Target, a CENP-V/GFA domain-containing protein from Dothideomycetes: MSTPTNSSKPFQGSCHCGKIQYIAYLTLPPKSFDPATSPSTSIRIYKCNCSTCVKLGMFHLRLEDSPRDFLVLSPLNFEDPGVLGDYRTFAGEYHWYFCNECGVRCFAFAGADGKGGRGGEVIEIDMEAVGDGGKKTIKVWRPLRKGWVEGKVGYLSINATTLEQDQEGLDLRDWAEKGYIYYIDCKERVESDQYGRPHAGGIY

Starting binder, a 116-residue nanobody numbered sequentially along its chain: EVQLVESGGGLVQAGGSLRLFCAASGFTVSDYYMAWLRQAPGKRREWVALIRVDGSAAYADSVKDRFTISRDNAKNTVSLQMNSLKPEDTAIYFCARFYGMHLSLWGQGTQVTVSS

Structure prediction before any mutation:
């Protein structure tokens, strides 16, 4: 993987009590503000005014390549019933996961196959070890690559308020003040979708 | 311009059949998950059927085995075949396009009324 000038960096996120912990690889600022190219070529930061998103409090962050860029550190078995809170929509294929201890909604997910199997896998990865100069092997969960087409098949969205806010290169104020947020009108019509300006009835 | 236009609604007797059509312009229906939803008076809008990019379909339990969603890629349309209709199926039916987990584009709807 090449490293461009504003290359992607790992950012940590969690629920409030720490039960859910994840890493997201982001390139900030977003590479593009053309909705035709995101999320697959640039992260998409967005807010939707549909009642699900408003009532769940989702500040959406879509990744450029979720099977590569989204790693759950804990709990690795969150797809098992009862491990996390799991509000499901449509055919039950869209999972709105939240911590069932502290209530924080961290991410939404639908696997690429759409047929009720597990949508992700646990793998081992090497991460830089603290203090010893070597790499430490850890287990993470990631979305399955098979069938995934970012922006079209499979869905991963992070609730951006669950990113740890004091990380270098991450400042959610910039997202609002610099117009990075794409506002989607799911109540009336698509033609009003826009950067930088909220729609009626949404999260502002 | 991006649009969805529903048609095919009407009045039908219980036990009858009706086929709804959704014409899309400004985008290719086979690139997206597409759905039919319905809203009865005084009720929340509910999901009825969806068709995925790979052509597989899913249905709400209340319509399973009675309704069939399909698409015609050459005509850029999505259809809903509704058989064994019941008075409870009376609603405005909407065609919608998914954008991620959201239904981001809606038609104006077509009324289906099922008399007993």
């Amino acid at each position: 993987m090449s490293t461009p000038t504003n290359s992607s960096k790992p950012f940590q996120g969690s629920c409030h009590c720490g039960k859910i912990q994840y890493i997201a690889y982001l390139t900030l600022p977003p590479k593009s503000f053309d909705p035709a190219t995101s999320p697959s070529t640039s992260i998409r930061i967005y807010k939707c005014n549909c009642s699900t998103c408003v009532k769940l409090g989702m500040f959406h962050l879509r990744l450029e390549d979720s099977p590569r860029d989204f790693l759950v550190l804990s709990p690795l078995n969150f797809e098992d019933p009862g491990v996390l809170g799991d509000y499901r929509t449509f055919a039950g294929e869209y999972h709105w996961y939240f911590c069932n201890e502290c209530g924080v909604r961290c991410f939404a997910f639908a696997g690429a196959d759409g047929k009720g199997g597990r949508g992700g896998e646990v793998i081992e990865i090497d991460m830089e070890a603290v203090g010893d100069g070597g790499k430490k092997t850890i287990k993470v969960w990631r979305p399955l690559r098979k069938g995934w087409v970012e922006g079209k098949v499979g869905y991963l969205s992070i609730n951006a308020t669950t990113l740890e806010q004091d990380q270098e290169g991450l400042d959610l104020r910039d997202w609002a003040e610099k117009g990075y947020i794409y506002y989607i009108d799911c109540k009336e019509r698509v033609e009003s979708d826009q950067y930088g300006r909220p729609h009626a009835g949404g999260i502002y | 311009e991006v649009q969805l236009v529903e048609s095919g609604g009407g009045l039908v007797q219980a036990g009858g059949s009706l086929r709804l059509f959704c014409a899309a312009s400004g985008f290719t229906v086979s690139d997206y998950y597409m759905a039919w939803l319905r809203q009865a008076p005084g009720k929340r809008r509910e999901w009825v059927a969806l068709i995925r990019v790979d052509g597989s379909a899913a249905y709400a339990d209340s319509v399973k085995d009675r309704f069939t969603i399909s698409r015609d890629n050459a005509k850029n349309t999505v259809s809903l075949q509704m058989n064994s209709l019941k008075p409870e199926d009376t609603a405005i039916y909407f065609c919608a396009r998914f954008y991620g987990m959201h239904l981001s584009l809606w038609g104006q709807g077509t009324q289906v009324t099922v008399s007993s």

The site combined strand residues of the target, including Y46, E93, Y94, W96 and Y155, with loop residues such as F90, G114 and C186. The binder approached it mainly through CDR2 and CDR3. All structures and binding outcomes were computed predictions, not measurements. Each design was built from and compared with the reference, the best sequence up to that point.

## Design 1: D31E

D31E left predicted binding essentially unchanged. In CDR1, the aspartate had only grazed target K152, whereas the longer glutamate packed against it and formed a salt bridge. Such a pair may gain little over solvating its charges separately. The reference kept D31.

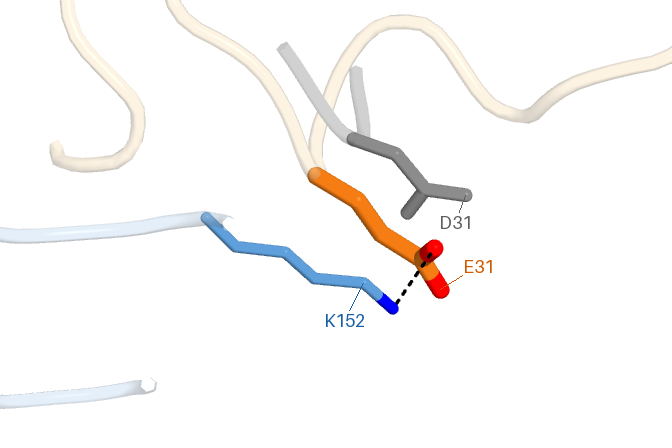
D31E beside target K152, with the old side chain gray, the new one orange and target residues blue. Dashes in these pictures mark polar contacts in a single prediction; the description keeps to bonds found in a majority of the models.

## Design 2: R97L

The predicted effect of R97L was to reduce target engagement, and it was dropped. R97 had no stable target contact, yet the leucine variant could not be placed with confidence. Contacts did not explain the loss; the arginine may have supported CDR3 from its base.

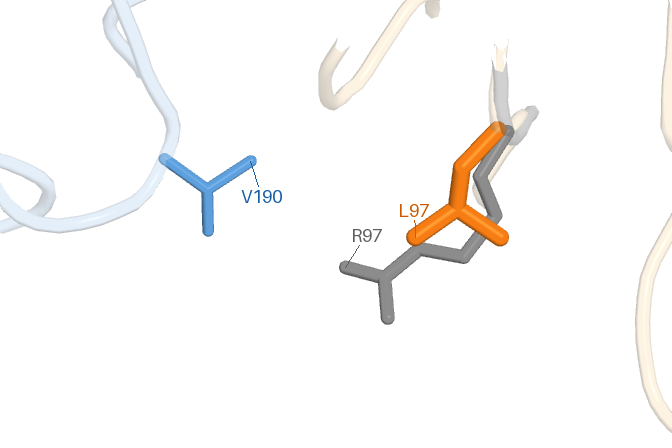
R97L, laid onto the earlier design's pose, with target V190.

## Design 3: H102R

With H102R, association was predicted to be strongly disfavored. This CDR3 histidine had hydrogen-bonded to target Y46 and packed against Y46, C48, H60 and C186. The rejected variant had no reliable pose, suggesting that a long, charged arginine could not substitute for the compact polar ring.

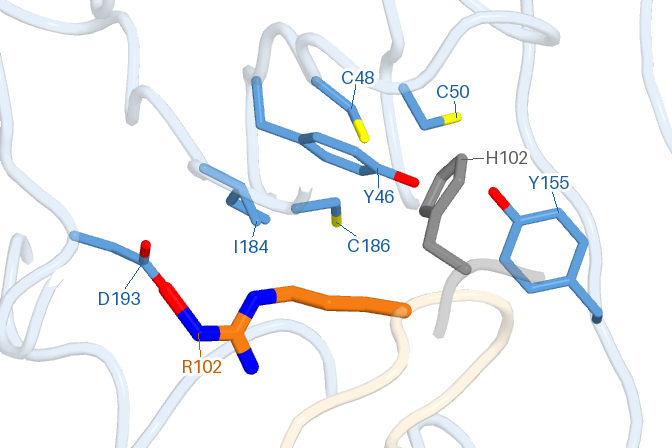
H102R among target Y46, C48, C186 and their neighbors.

## Design 4: R52L

The computed result for R52L was a large loss. In CDR2, R52 had formed a salt bridge with target E93 and a hydrogen bond to the target's G114 backbone. A leucine side chain can supply neither, which plausibly explained why no convincing pose emerged. R52 stayed.

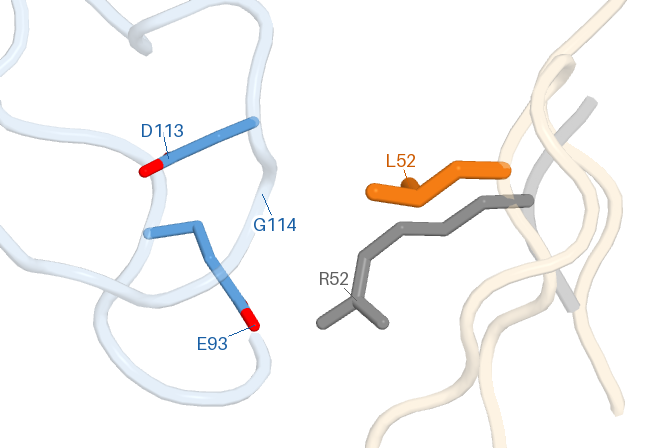
R52L near target E93, D113 and G114.

## Design 5: Y99Q/M101Y/S104Y

The Y99Q/M101Y/S104Y variant was predicted to bind worse and was discarded. In the reference CDR3, Y99 hydrogen-bonded to target R44, M101 lay against target Y94, W96, A108, F109 and Y155, and S104 made only glancing contacts. The variant's placement was uncertain, and no single mutation could be blamed.

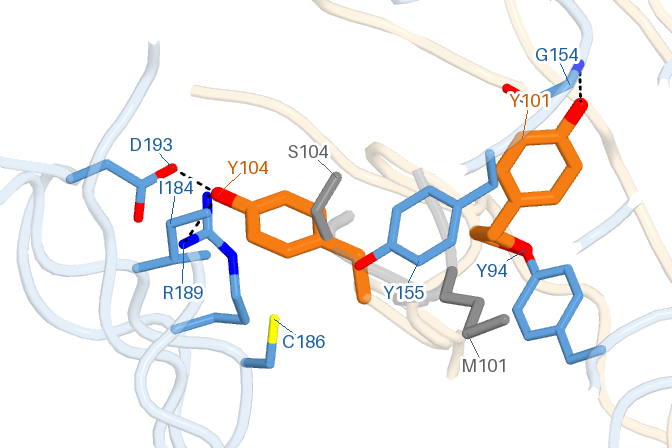
M101Y and S104Y with target residues including Y94, Y155, C186 and R189.

## Design 6: H102L

Modelled binding strength for H102L was far below that of the reference, and no dependable pose was found. Leucine is uncharged and near histidine in size, but it lacks the flat ring and cannot hydrogen-bond to target Y46. Hydrophobic bulk alone seemed insufficient, and H102 was retained.

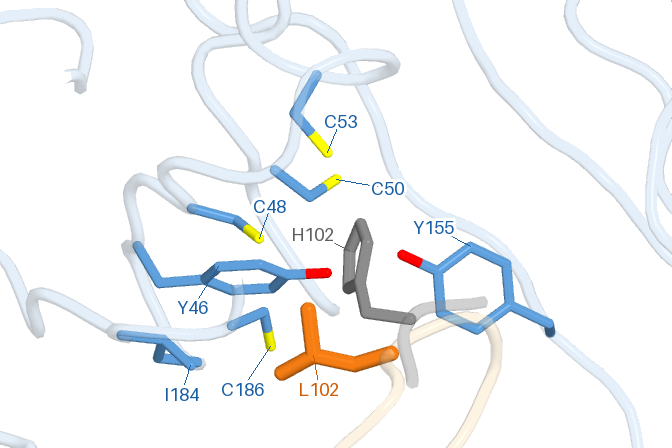
H102L among target Y46, C48, I184 and C186.

## Design 7: M101P

M101P greatly strengthened predicted binding and became the reference. Proline kept methionine's packing against target Y94, W96 and Y155 but gave up A108 and F109. Binder V53 and F98 also lost contacts. The gain therefore probably came from fit or rigidity: proline stacks well on aromatic rings and may have held CDR3 in its bound shape.

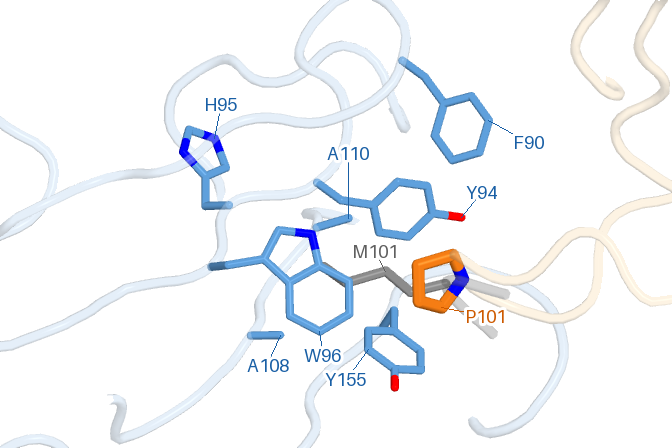
M101P beside target Y94, W96 and Y155.

## Design 8: G100Y

G100Y sharply reduced predicted engagement and was rejected. Tyrosine packed against target Y94 and Y155, but the glycine's backbone hydrogen bond to Y94 disappeared. The pose shifted, separating binder H102 from target I184 and binder L103 from target F90. The close approach of CDR3 apparently left no room for a large side chain.

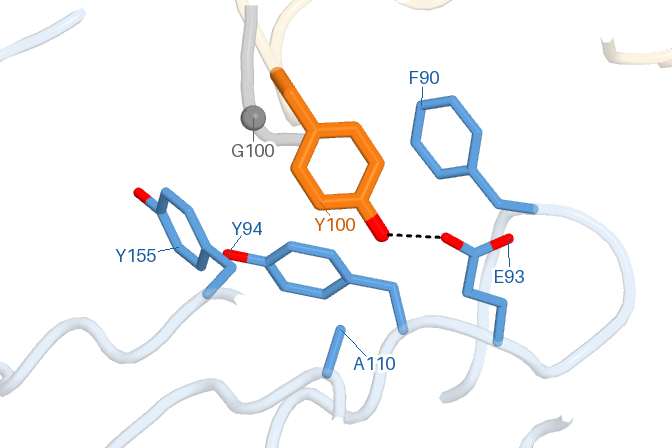
G100Y with target F90, Y94 and Y155.

## Design 9: Y33K

For the binder carrying Y33K, computed association was favored over the reference. The CDR1 tyrosine had merely brushed target D113 and G114. Lysine formed a salt bridge with target E93 and a hydrogen bond to target Y94, while binder L50 gained packing on E93. A cation seemed to suit this acidic spot, and the mutation was carried forward.

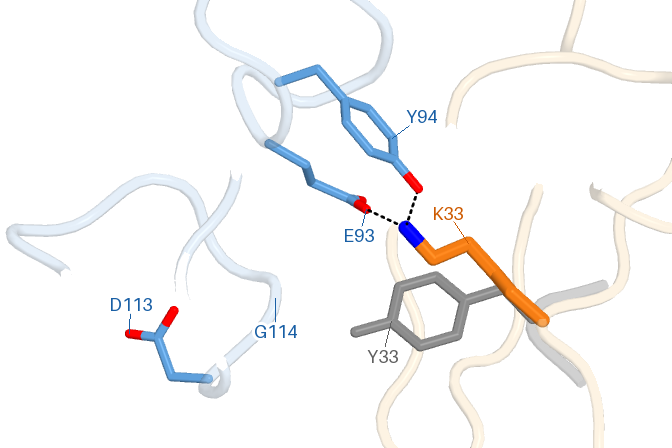
Y33K near target E93, Y94, D113 and G114.

## Design 10: R52K

The prediction for R52K was a loss, so arginine stayed. Lysine preserved the charge and the hydrogen bond to the target's G114 backbone, but lost the E93 salt bridge and packing on target K115. Binder L50 also left E93. Arginine's broad guanidinium group was presumably better able to reach both polar partners.

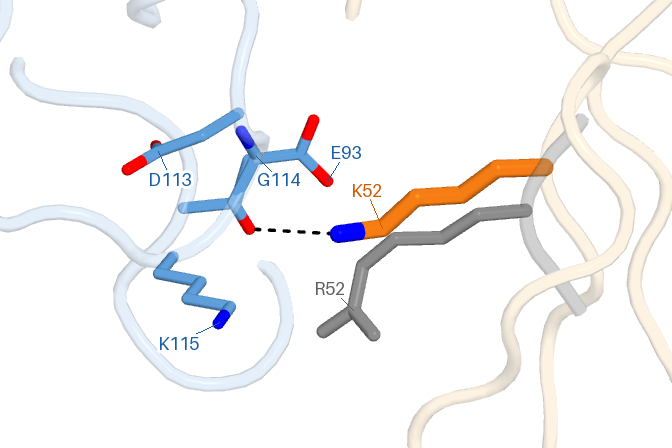
R52K with target E93, G114 and K115.

## Design 11: P101V

The P101V interface was predicted to bind worse, and proline was kept. Valine touched the same target aromatics, Y94, W96 and Y155, so the contacts offered no explanation. The result was consistent with proline's ring shape or backbone restraint mattering more than small size alone.

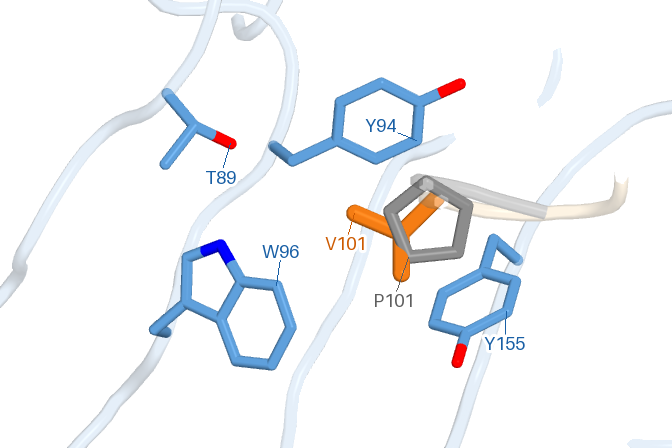
P101V beside target Y94, W96 and Y155.

## Design 12: D31N/R52L/L105I

Expected binding strength for D31N/R52L/L105I fell below that of the reference, which stood. Position 31 had no stable contact before or after, and CDR3 position 105 lost a faint touch on target R189. L52 packed on target K115 but lacked arginine's bonds to E93 and G114, and binder L50 lost its packing. Given design 4, R52L was the likeliest cause.

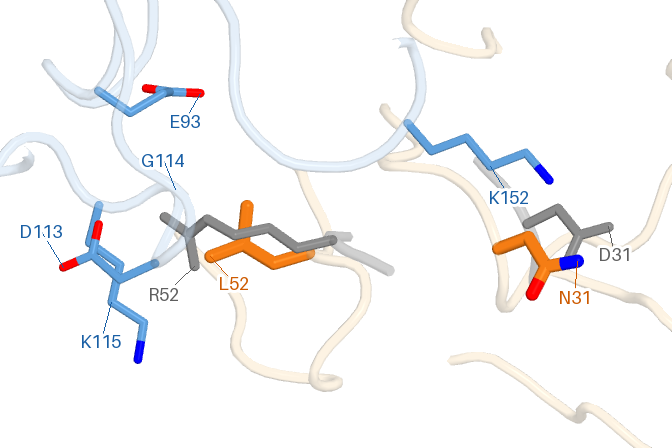
R52L and D31N with target E93, G114, K115 and K152.

## Design 13: K33L/L50R/H102I

K33L/L50R/H102I weakened predicted binding and was set aside. L33 traded lysine's polar bonds for packing on target F90, while R50 in CDR2 picked up bonds to target E93 and the G114 backbone. I102 still packed on target Y46, C48 and I184 but lost C186 and the Y46 hydrogen bond. That missing bond echoed design 6, although the three effects could not be separated.

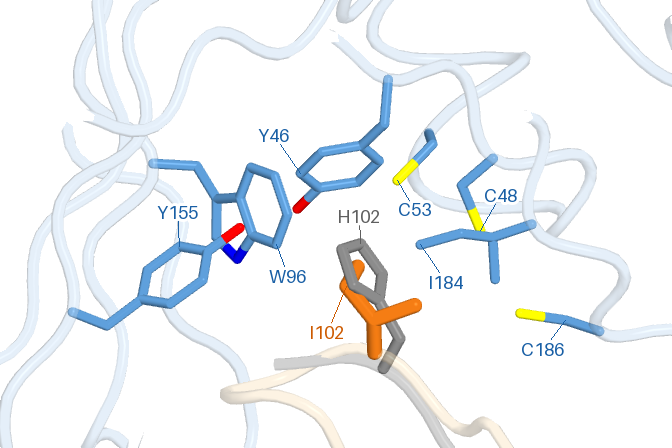
H102I among target Y46, C48, I184 and C186.

## Design 14: R52Y

R52Y lowered modelled engagement and was not adopted. Tyrosine packed on target K115, which also gained a hydrogen bond from binder S56, but arginine's bonds to target E93 and G114 were gone. Every replacement tried at this position had failed to keep the E93 salt bridge, pointing to it as the key interaction.

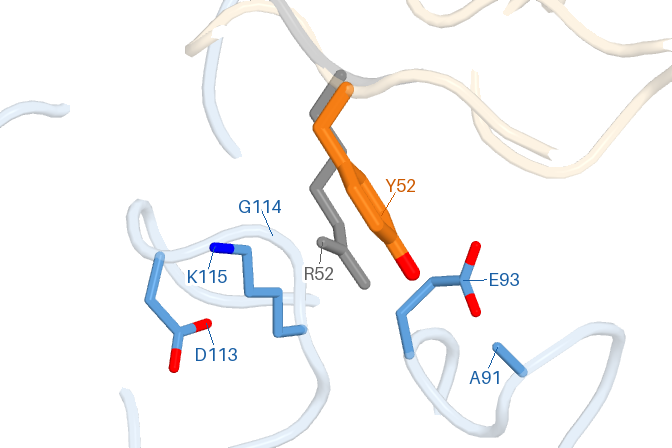
R52Y near target E93, G114 and K115.

## Design 15: D31H

With D31H, predicted association was about on par with the reference, which kept its aspartate. Neither side chain held a lasting target contact. As in design 1, this CDR1 position appeared peripheral and tolerant.

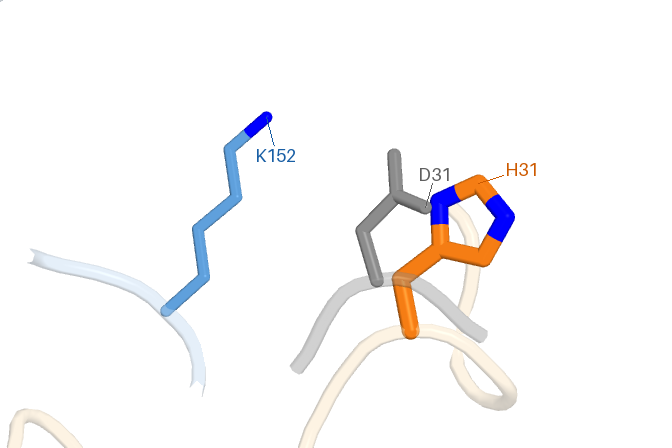
D31H near target K152.

## Design 16: K33H/Y99D/S104R

The computed outcome for K33H/Y99D/S104R was a gain, and it became the reference. H33 exchanged lysine's bonds to target E93 and Y94 for a hydrogen bond to the G114 backbone, which binder R52 relinquished. D99 lost tyrosine's contacts with target R44, Y46 and I184.

S104 had made a backbone hydrogen bond to target R189. R104 instead packed on target I184, C186 and V190, hydrogen-bonded to the D185 backbone and formed a salt bridge with D193. Binder L105 and W106 also engaged target V190. This enlarged patch was a plausible source of the gain, but no variant isolated it.

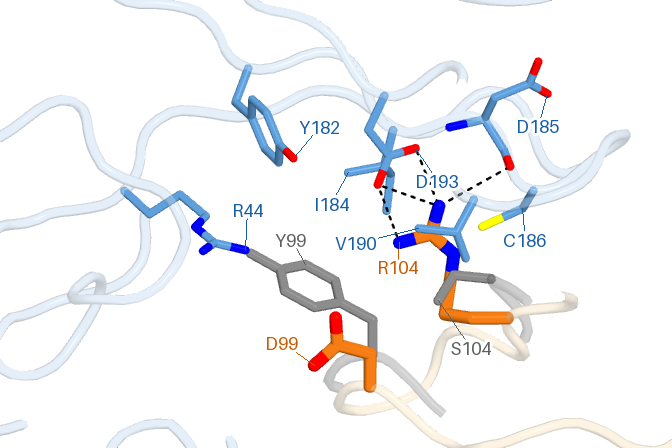
S104R and Y99D with target residues including R44, I184, V190 and D193.

## What the predictions favored

Design 16 was the best overall. It differed from the start by Y33H/Y99D/M101P/S104R, had a confidently modelled interface and was predicted to bind far better.

Final sequence: EVQLVESGGGLVQAGGSLRLFCAASGFTVSDYHMAWLRQAPGKRREWVALIRVDGSAAYADSVKDRFTISRDNAKNTVSLQMNSLKPEDTAIYFCARFDGPHLRLWGQGTQVTVSS

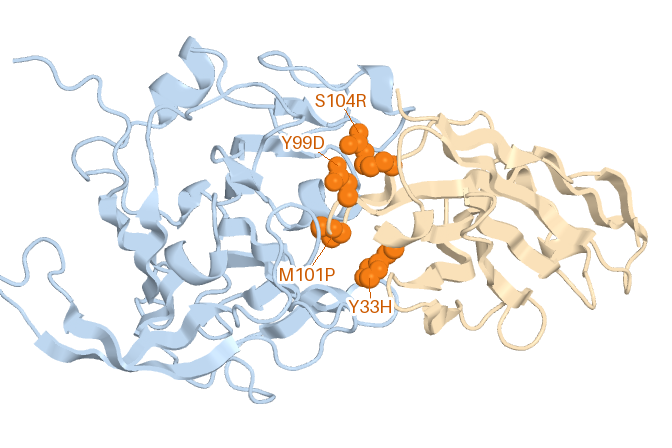
The final complex, with the target pale blue, the binder pale orange and side chains that differ from the start as orange spheres.

The predictions favored a binder whose CDR3 fitted closely against the target's aromatic strand residues: glycine at 100 for a backbone hydrogen bond to Y94, proline at 101 against Y94, W96 and Y155, and histidine at 102 bonded to Y46. Binder W47, L50, F98 and L103 covered target F90, although their roles were not tested singly.

Beside this core, the models preferred arginine at binder position 52 to pair with target E93, and a hydrogen-bond donor at 33, either lysine or, in combination, histidine. Arginine at 104, reaching target D193, belonged to the best combination, while position 31 was permissive. The changes to avoid were bulk at 100, valine in place of P101, replacement of R52 or H102, and leucine at 97, even though R97 held no stable contact with the target.